# Shaping a minibinder against hemerythrin

Our target is a bacterial hemerythrin: MKIEWTPDLAVGSPAIDDQHKELFHRVDQLLEACNQGKGRDTVGGLLKFLEEYVVTHFGTEEEYMTRFAYPKMAEHQAQHEQFVQSLAPLKEAFAKEGPGLNLVILTNRIIINWLNAHIRNVDKQLGAFLKDKL

We start from this minibinder of 88 residues: DQFIEIKEFVLKNKDLEVIEVELKKFLYEIVDELKDEKDREDLKVVIEKFSKEQLKMLVEFVRDMENPKYYKEIFLNALRVIKNENNQ

Structure prediction before any mutation:
């Protein structure tokens, strides 16, 4: 099973691209644990591990946006806030049902689809902006 | 693209029994690409024995999937999770 970052997702900032690679790695770890039938504690730990890195990654992007006065910072931050809020139903489903088919479905819908779209449509603009600043 | 075809079929049809036939064909094709014979055999049994609830969840999953990039990996993961659920 491989949910992996691919070169077509590159945004042109090595720091951001490396963090995107780590995000995909953590999603793959979560799904692989579900795939192996791991219990609530293991899968719950991996979900927390992924969520913590999402917050770290958003912090990195927002620090760059602040440092360089990125013109679209408010729009970009709003998408980060909306994503963090969207994790609530995924965490609720996990709390009620544990690792299972619904967690896999919600991980794809809420996390994988969002990462692909956000990177392609939003982070690439930030990466292009940062190219002349870093 | 196999995923685009099954998604269009699922969006067009509302009869679960009709959808089940085509969804199983789609999933068998993904499973047939696996190199490990035992893995293929195990997952084919999973596909054959979907509960009605599992089938409904997978149909909605097909309808809702917006990014086809990882569809093979995601459906294989779903099948293995169902296998684990069936063995509990």

Let's get our bearings on the site. One target helix presents the hydrophobic side chains of L101, V104, I105 and I112, interspersed with the polar N108 and R109. Nearby lie the target's N-terminal segment, including M1 and I3, and a helix carrying F24, L31, C34 and N35. The binder covers this surface with helix 4, helix 5 and the loop between them.

Every complex here is a computed model, and every binding outcome is a prediction drawn from such models rather than a measurement. Each step makes a change to the best design so far, which we call the reference.

## Helices 4 and 5 and their connecting loop

We begin with I74L, in binder helix 5, where isoleucine rests against the target's I3 and N108. The change is predicted to boost binding greatly, and this design becomes the reference. Leucine stays against I3, while new contacts appear elsewhere: binder E60 forms a salt bridge with target R109, and binder D64 and E66 make backbone hydrogen bonds to target N113. Leucine is the same size as isoleucine but branches farther from the backbone, which may let the binder settle more closely along the target helix.

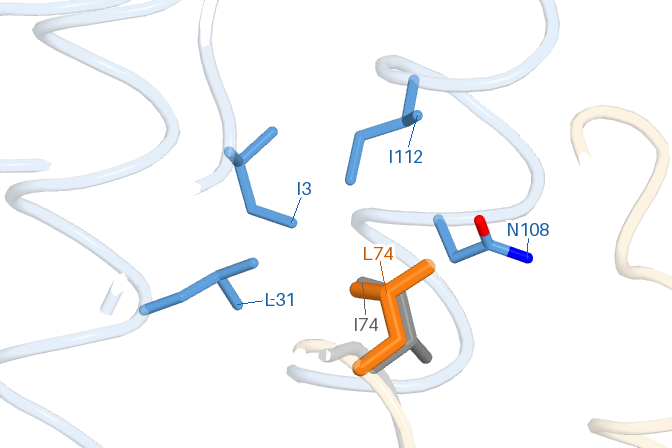
The I74L change beside target I3, L31, N108 and I112, with the old side chain in gray, the new one in orange and target residues in blue. Here and below, any dashes link polar atoms that lie close in one sampled model; only those that persist from model to model count as bonds in the text.

Now we cross to helix 4 for F61T. The phenylalanine ring lies over the target's V104, I105 and N108. This variant ranks far lower, so F61 stays. Threonine only grazes I105, and the polar contacts gained in the previous step disappear, although binder Q54 and L74 pick up target L101 and N108, respectively. A small, partly polar side chain probably cannot cover the patch that the ring buries.

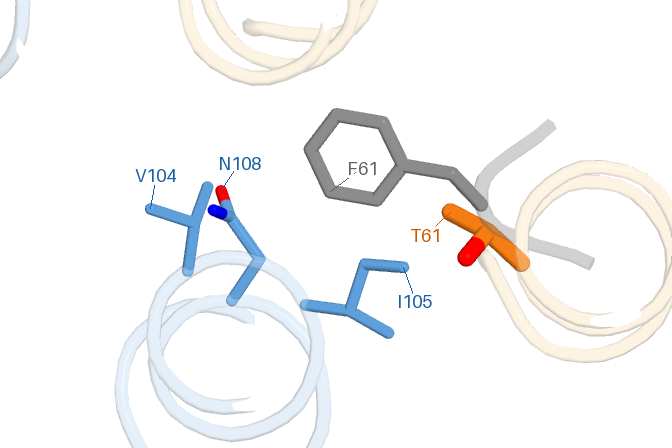
F61T, shown with target V104, I105 and N108.

In the binder's loop, M65R replaces a methionine that only brushes the target's N108 and N113. The result is predicted to bind much more weakly, and we keep methionine. Arginine does lie against N108 and hydrogen-bond to it. But binder E66 and N67 lose their hydrogen bonds to target N113 and N116, and binder Y70 leaves target F24. Accommodating the charged group seems to disturb the rest of the loop.

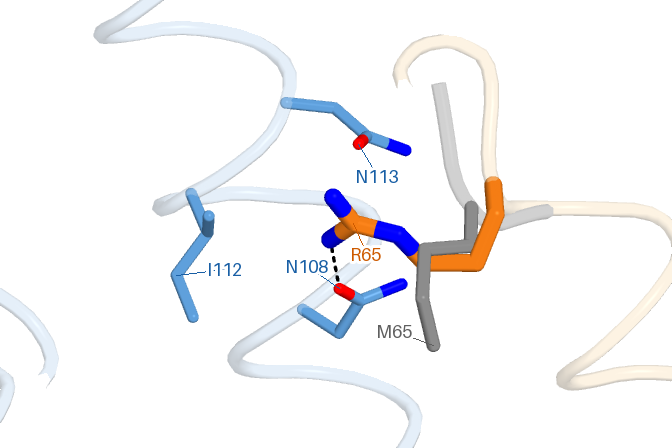
M65R near the target's N108, I112 and N113.

We return to helix 5 with L74Y, at the leucine that touches target I3. This change is expected to reduce affinity sharply, so the reference holds. Tyrosine reaches the target's M1, I3 and I112, yet binder K69 loses its links to target T6 and D8, and binder E66 its bond to target N113. The ring may be too bulky here, displacing the loop even as it touches more of the target.

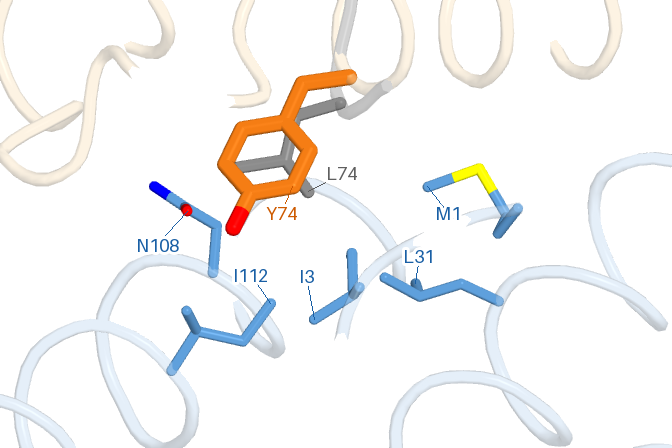
L74Y among target M1, I3, L31, N108 and I112.

Next is N67D, at a loop asparagine that lies against target N116 and hydrogen-bonds to it. Predicted binding is essentially unchanged, and N67 remains. Aspartate keeps the contact without the hydrogen bond, which suggests that this particular bond contributes little.

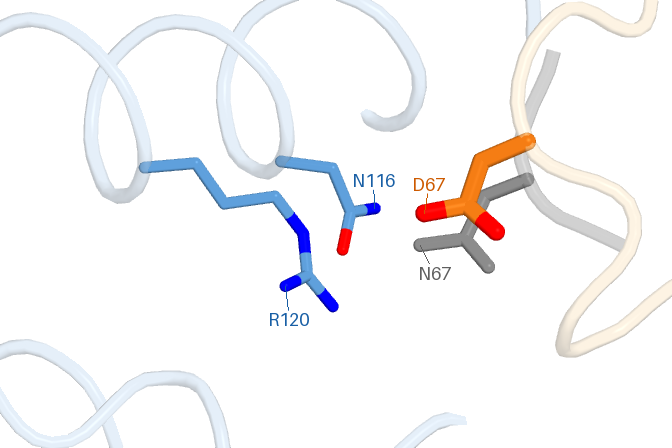
N67D alongside target N116 and R120.

## The target's N-terminus and the rim of the site

E73P alters a glutamate early in binder helix 5 that just skims the target's M1, K2 and I3. The design ranks higher and becomes our reference, now carrying L74 and P73. Proline nestles against those same residues, and binder K72 reaches target M1. Binder N67 switches its hydrogen bond from target N116 to N113, binder K69 takes up N116, and binder N77 loses touch with target M1 and V104. We usually think of proline as a helix breaker, but it is often tolerated in a first turn. Here its compact ring plausibly gives the target's N-terminus a firmer surface to rest on.

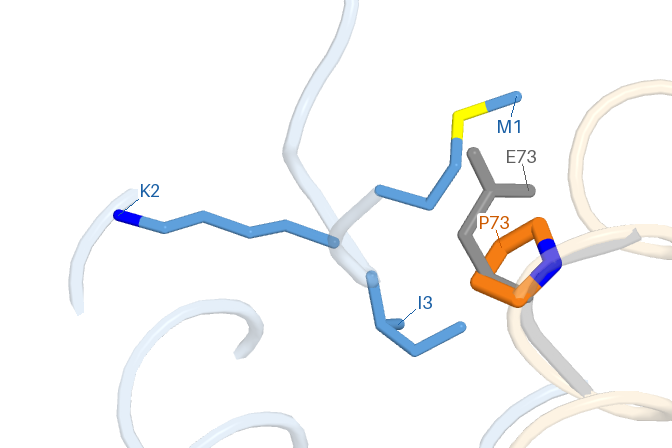
E73P facing the target's M1, K2 and I3.

Over on helix 4, M57Q replaces a methionine that spans target L101, N102 and I105. Expected affinity hardly moves, and we leave the change behind. Glutamine gives up N102 but still meets L101 and I105. Its similar length and flexibility may be enough, despite the polar tip.

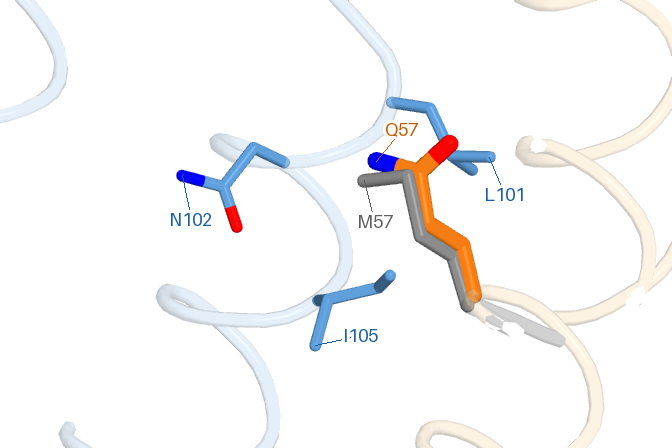
M57Q with target L101, N102 and I105.

Farther along helix 5 comes R80T, where arginine leans on target N35. The two designs rank about level, so R80 stays. Threonine keeps that contact and adds a hydrogen bond to N35, while binder N84 loses its bond to the backbone of target C34. The gain and loss may simply cancel.

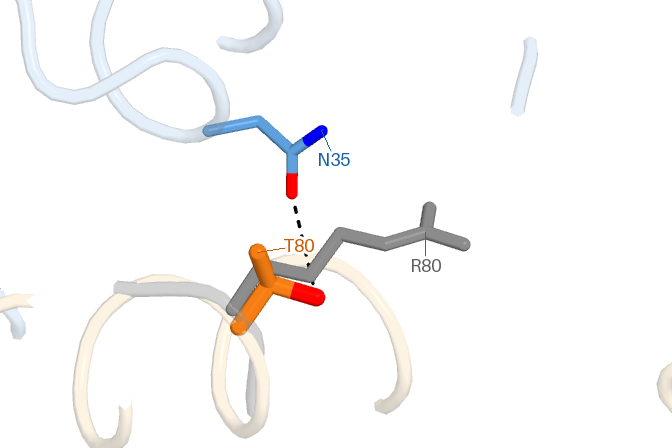
R80T next to target N35.

Consider K69R in the loop. The lysine hydrogen-bonds to target T6 and N116 and forms a salt bridge with D8, but also sits near the target's positively charged R120. The change is predicted to leave binding about the same and is not kept. Arginine holds on to T6 and D8, drops N116 and remains close to R120. With the charge preserved, the balance of attraction and repulsion is probably similar.

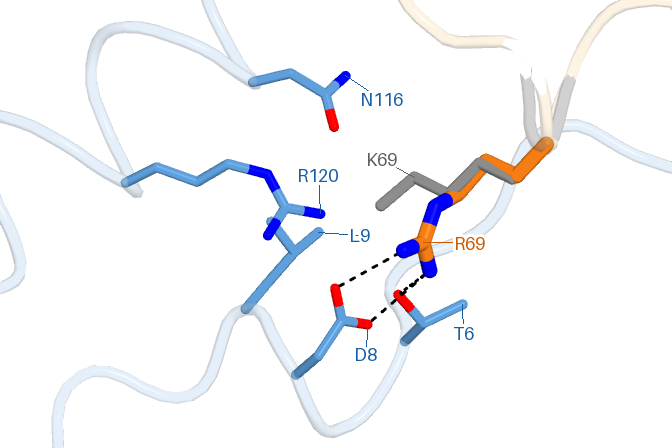
K69R amid target T6, D8, L9, N116 and R120.

With M57V we revisit the helix 4 methionine lying across target L101, N102 and I105. This step is predicted to weaken binding substantially, and M57 remains. Valine touches L101 and I105, just as glutamine does, so losing N102 cannot be the whole explanation. Elsewhere, binder F61 comes away from target V104, and binder K69 loses its bond to target N116. A short side chain branched at the beta carbon is less comfortable in a helix and may shift how helix 4 sits.

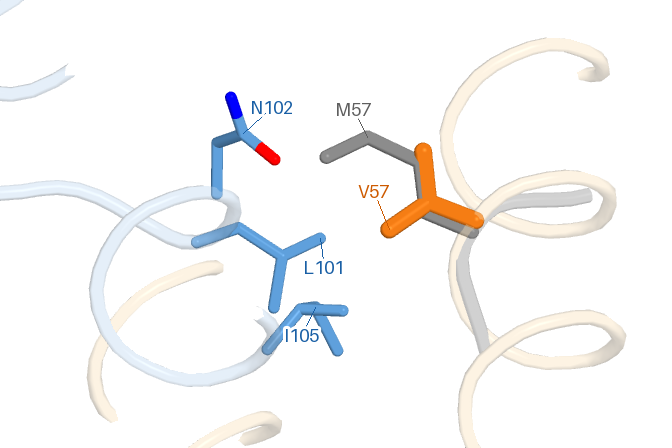
M57V against the target's L101, N102 and I105.

Back in the loop we have N67E. In the current reference, this asparagine hydrogen-bonds to target N113 and touches N116. There is no appreciable change in predicted affinity, so we stay with asparagine. Glutamate still touches N116 and trades the hydrogen bond for a salt bridge with target R120. Water competes well for charges at a protein surface, which could explain why the trade brings no clear benefit.

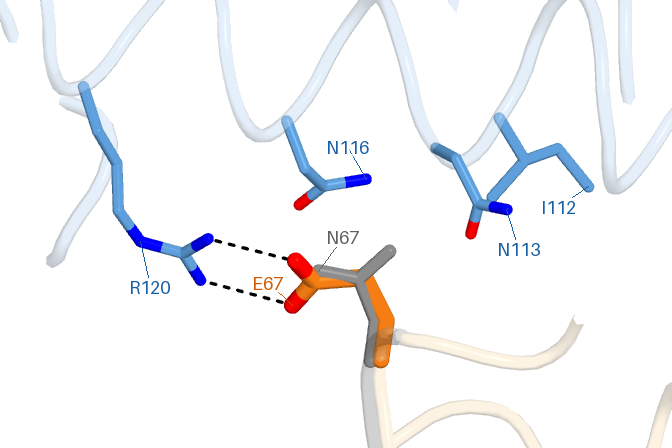
N67E in the neighborhood of target I112, N113, N116 and R120.

## Around the target's V104

N77S takes us to the middle of binder helix 5, where asparagine contacts target L31 and hydrogen-bonds to its backbone. The change is expected to enhance affinity, and S77 joins L74 and P73 in the reference. Serine hydrogen-bonds to target N35 instead and touches V104, while binder V81 also regains contact with V104. The smaller side chain likely lets the helix draw closer while still finding a polar partner.

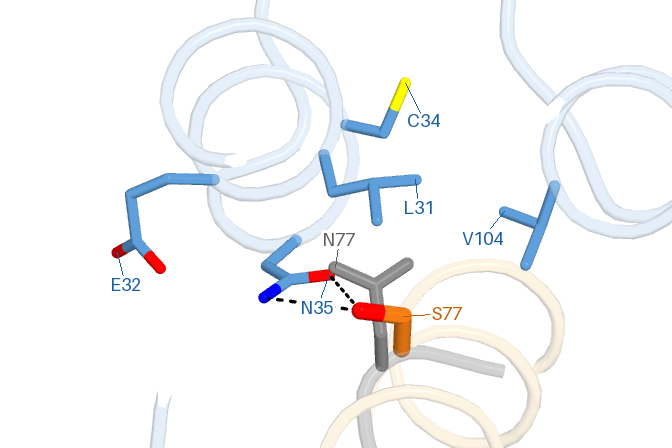
N77S surrounded by target L31, E32, C34, N35 and V104.

Now take F61V, again at the helix 4 ring covering target V104, I105 and N108. The variant is predicted to bind more weakly, so we keep phenylalanine. Valine reaches only I105. Binder L74 loses target I3, and the loop's contacts with target N113 and N116 are reshuffled. Taken with the threonine result, this suggests that being hydrophobic is not enough here: the ring's breadth and reach seem to matter.

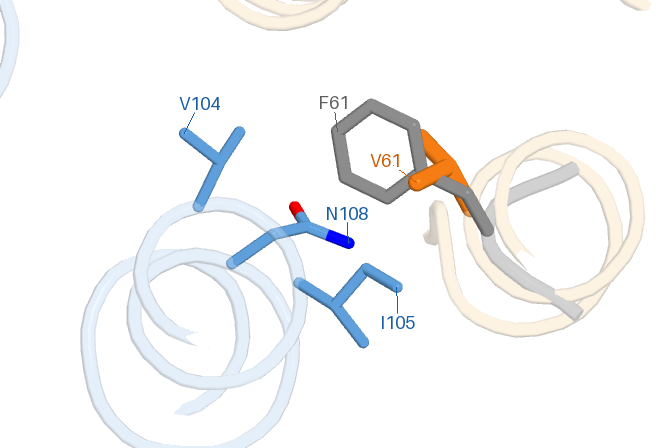
F61V beside target V104, I105 and N108.

On helix 5, V81L changes a valine tucked among the target's C34, G100, L101 and V104. This is predicted to diminish binding, and V81 stays. Leucine has the same neighbors, but binder N84 loses its hydrogen bonds to the backbone of target C34 and N35. The extra carbon probably props this end of the helix away from the target.

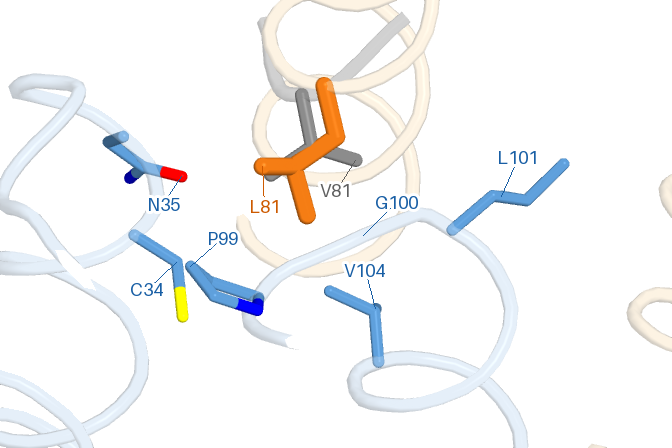
V81L with the target's C34, N35, P99, G100, L101 and V104.

## The binder's loop and helix 4

K69G removes the loop side chain that bonds to target T6 and N116, pairs with D8 and lies near R120. The design ranks about the same, and the reference is unchanged. Glycine makes no lasting contact with the target. Perhaps relief from R120's repulsion offsets the lost bonds, or perhaps those bonds are worth little; the contacts alone don't settle it.

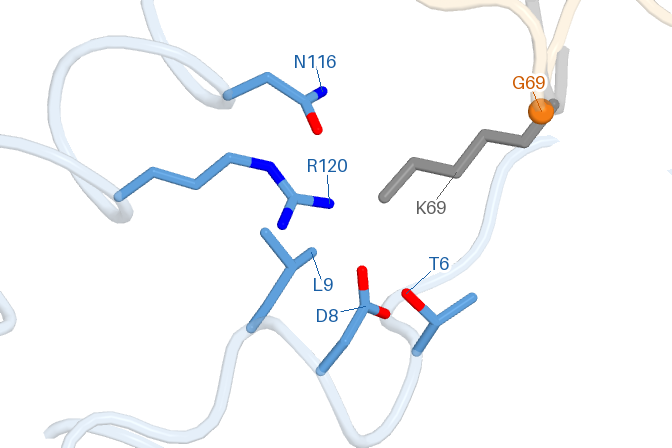
K69G near target T6, D8, L9, N116 and R120.

M57L brings us back to the methionine resting on target L101, N102 and I105. Predicted binding holds steady, and the change is not carried forward. Leucine touches L101 and I105, as both earlier replacements do. Methionine, glutamine and leucine all extend farther than valine and lack its beta branch, so shape appears to matter more than polarity at this position.

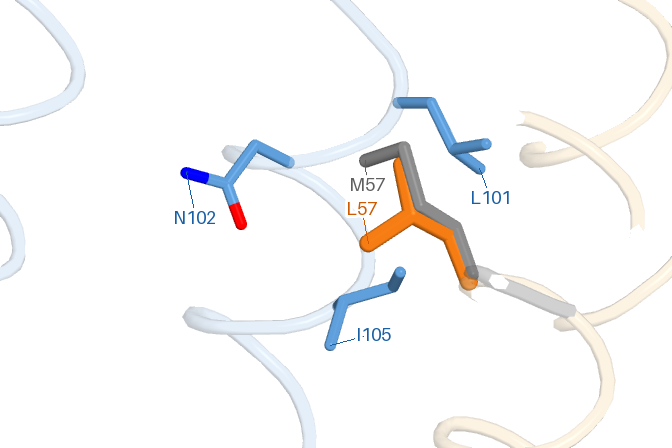
M57L alongside the target's L101, N102 and I105.

Then comes Y70W, in the loop. Tyrosine sits among target I3, F24 and I112 and hydrogen-bonds to the backbone of target E4. Affinity is expected to be about the same, so Y70 remains. Tryptophan preserves these interactions and extends to target L9 and N116. Meanwhile, binder N67 moves its hydrogen bond from target N113 to N116, and binder K69 loses its bond to N116. The pocket seems to accept either ring, with the added surface perhaps offset by the loop's adjustment.

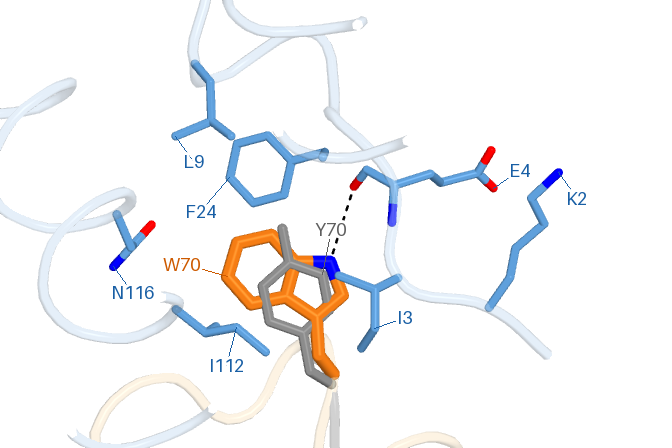
Y70W among target K2, I3, E4, L9, F24, I112 and N116.

## The interface as a whole

The best design carries I74L, E73P and N77S. It ranks far higher than our starting point, and its interface is predicted with confidence.

Here is its sequence: DQFIEIKEFVLKNKDLEVIEVELKKFLYEIVDELKDEKDREDLKVVIEKFSKEQLKMLVEFVRDMENPKYYKPLFLSALRVIKNENNQ

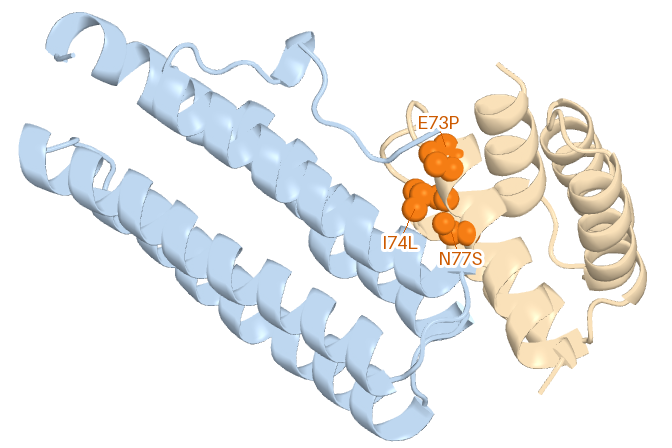
The whole final complex, with the target in pale blue, the binder in pale orange and the side chains that differ from the start as orange spheres.

So what does this hemerythrin want from a binder? The predictions favor a hydrophobic center with closely matched shapes. That means a broad ring at binder position 61 over target V104, I105 and N108, leucine at binder 74 against target I3, and a compact valine at binder 81 near target C34 and G100. At binder 70, tyrosine or tryptophan can fill the space beside target F24 and I112 while donating a hydrogen bond. At binder 57, methionine, leucine and glutamine all appear to have enough reach.

Along helix 5, the predictions favor proline at binder 73 against the target's N-terminus, and a small polar serine at binder 77 beside target N35 and V104. Binder positions 67, 69 and 80 tolerate the replacements tried, even when a hydrogen bond or salt bridge comes or goes.

On the binder, the models argue against short, beta-branched side chains at 57 and 61, extra bulk at 74 and 81, and arginine at 65. Above all, they favor side chains that fit their own patch of the target while leaving their neighbors seated.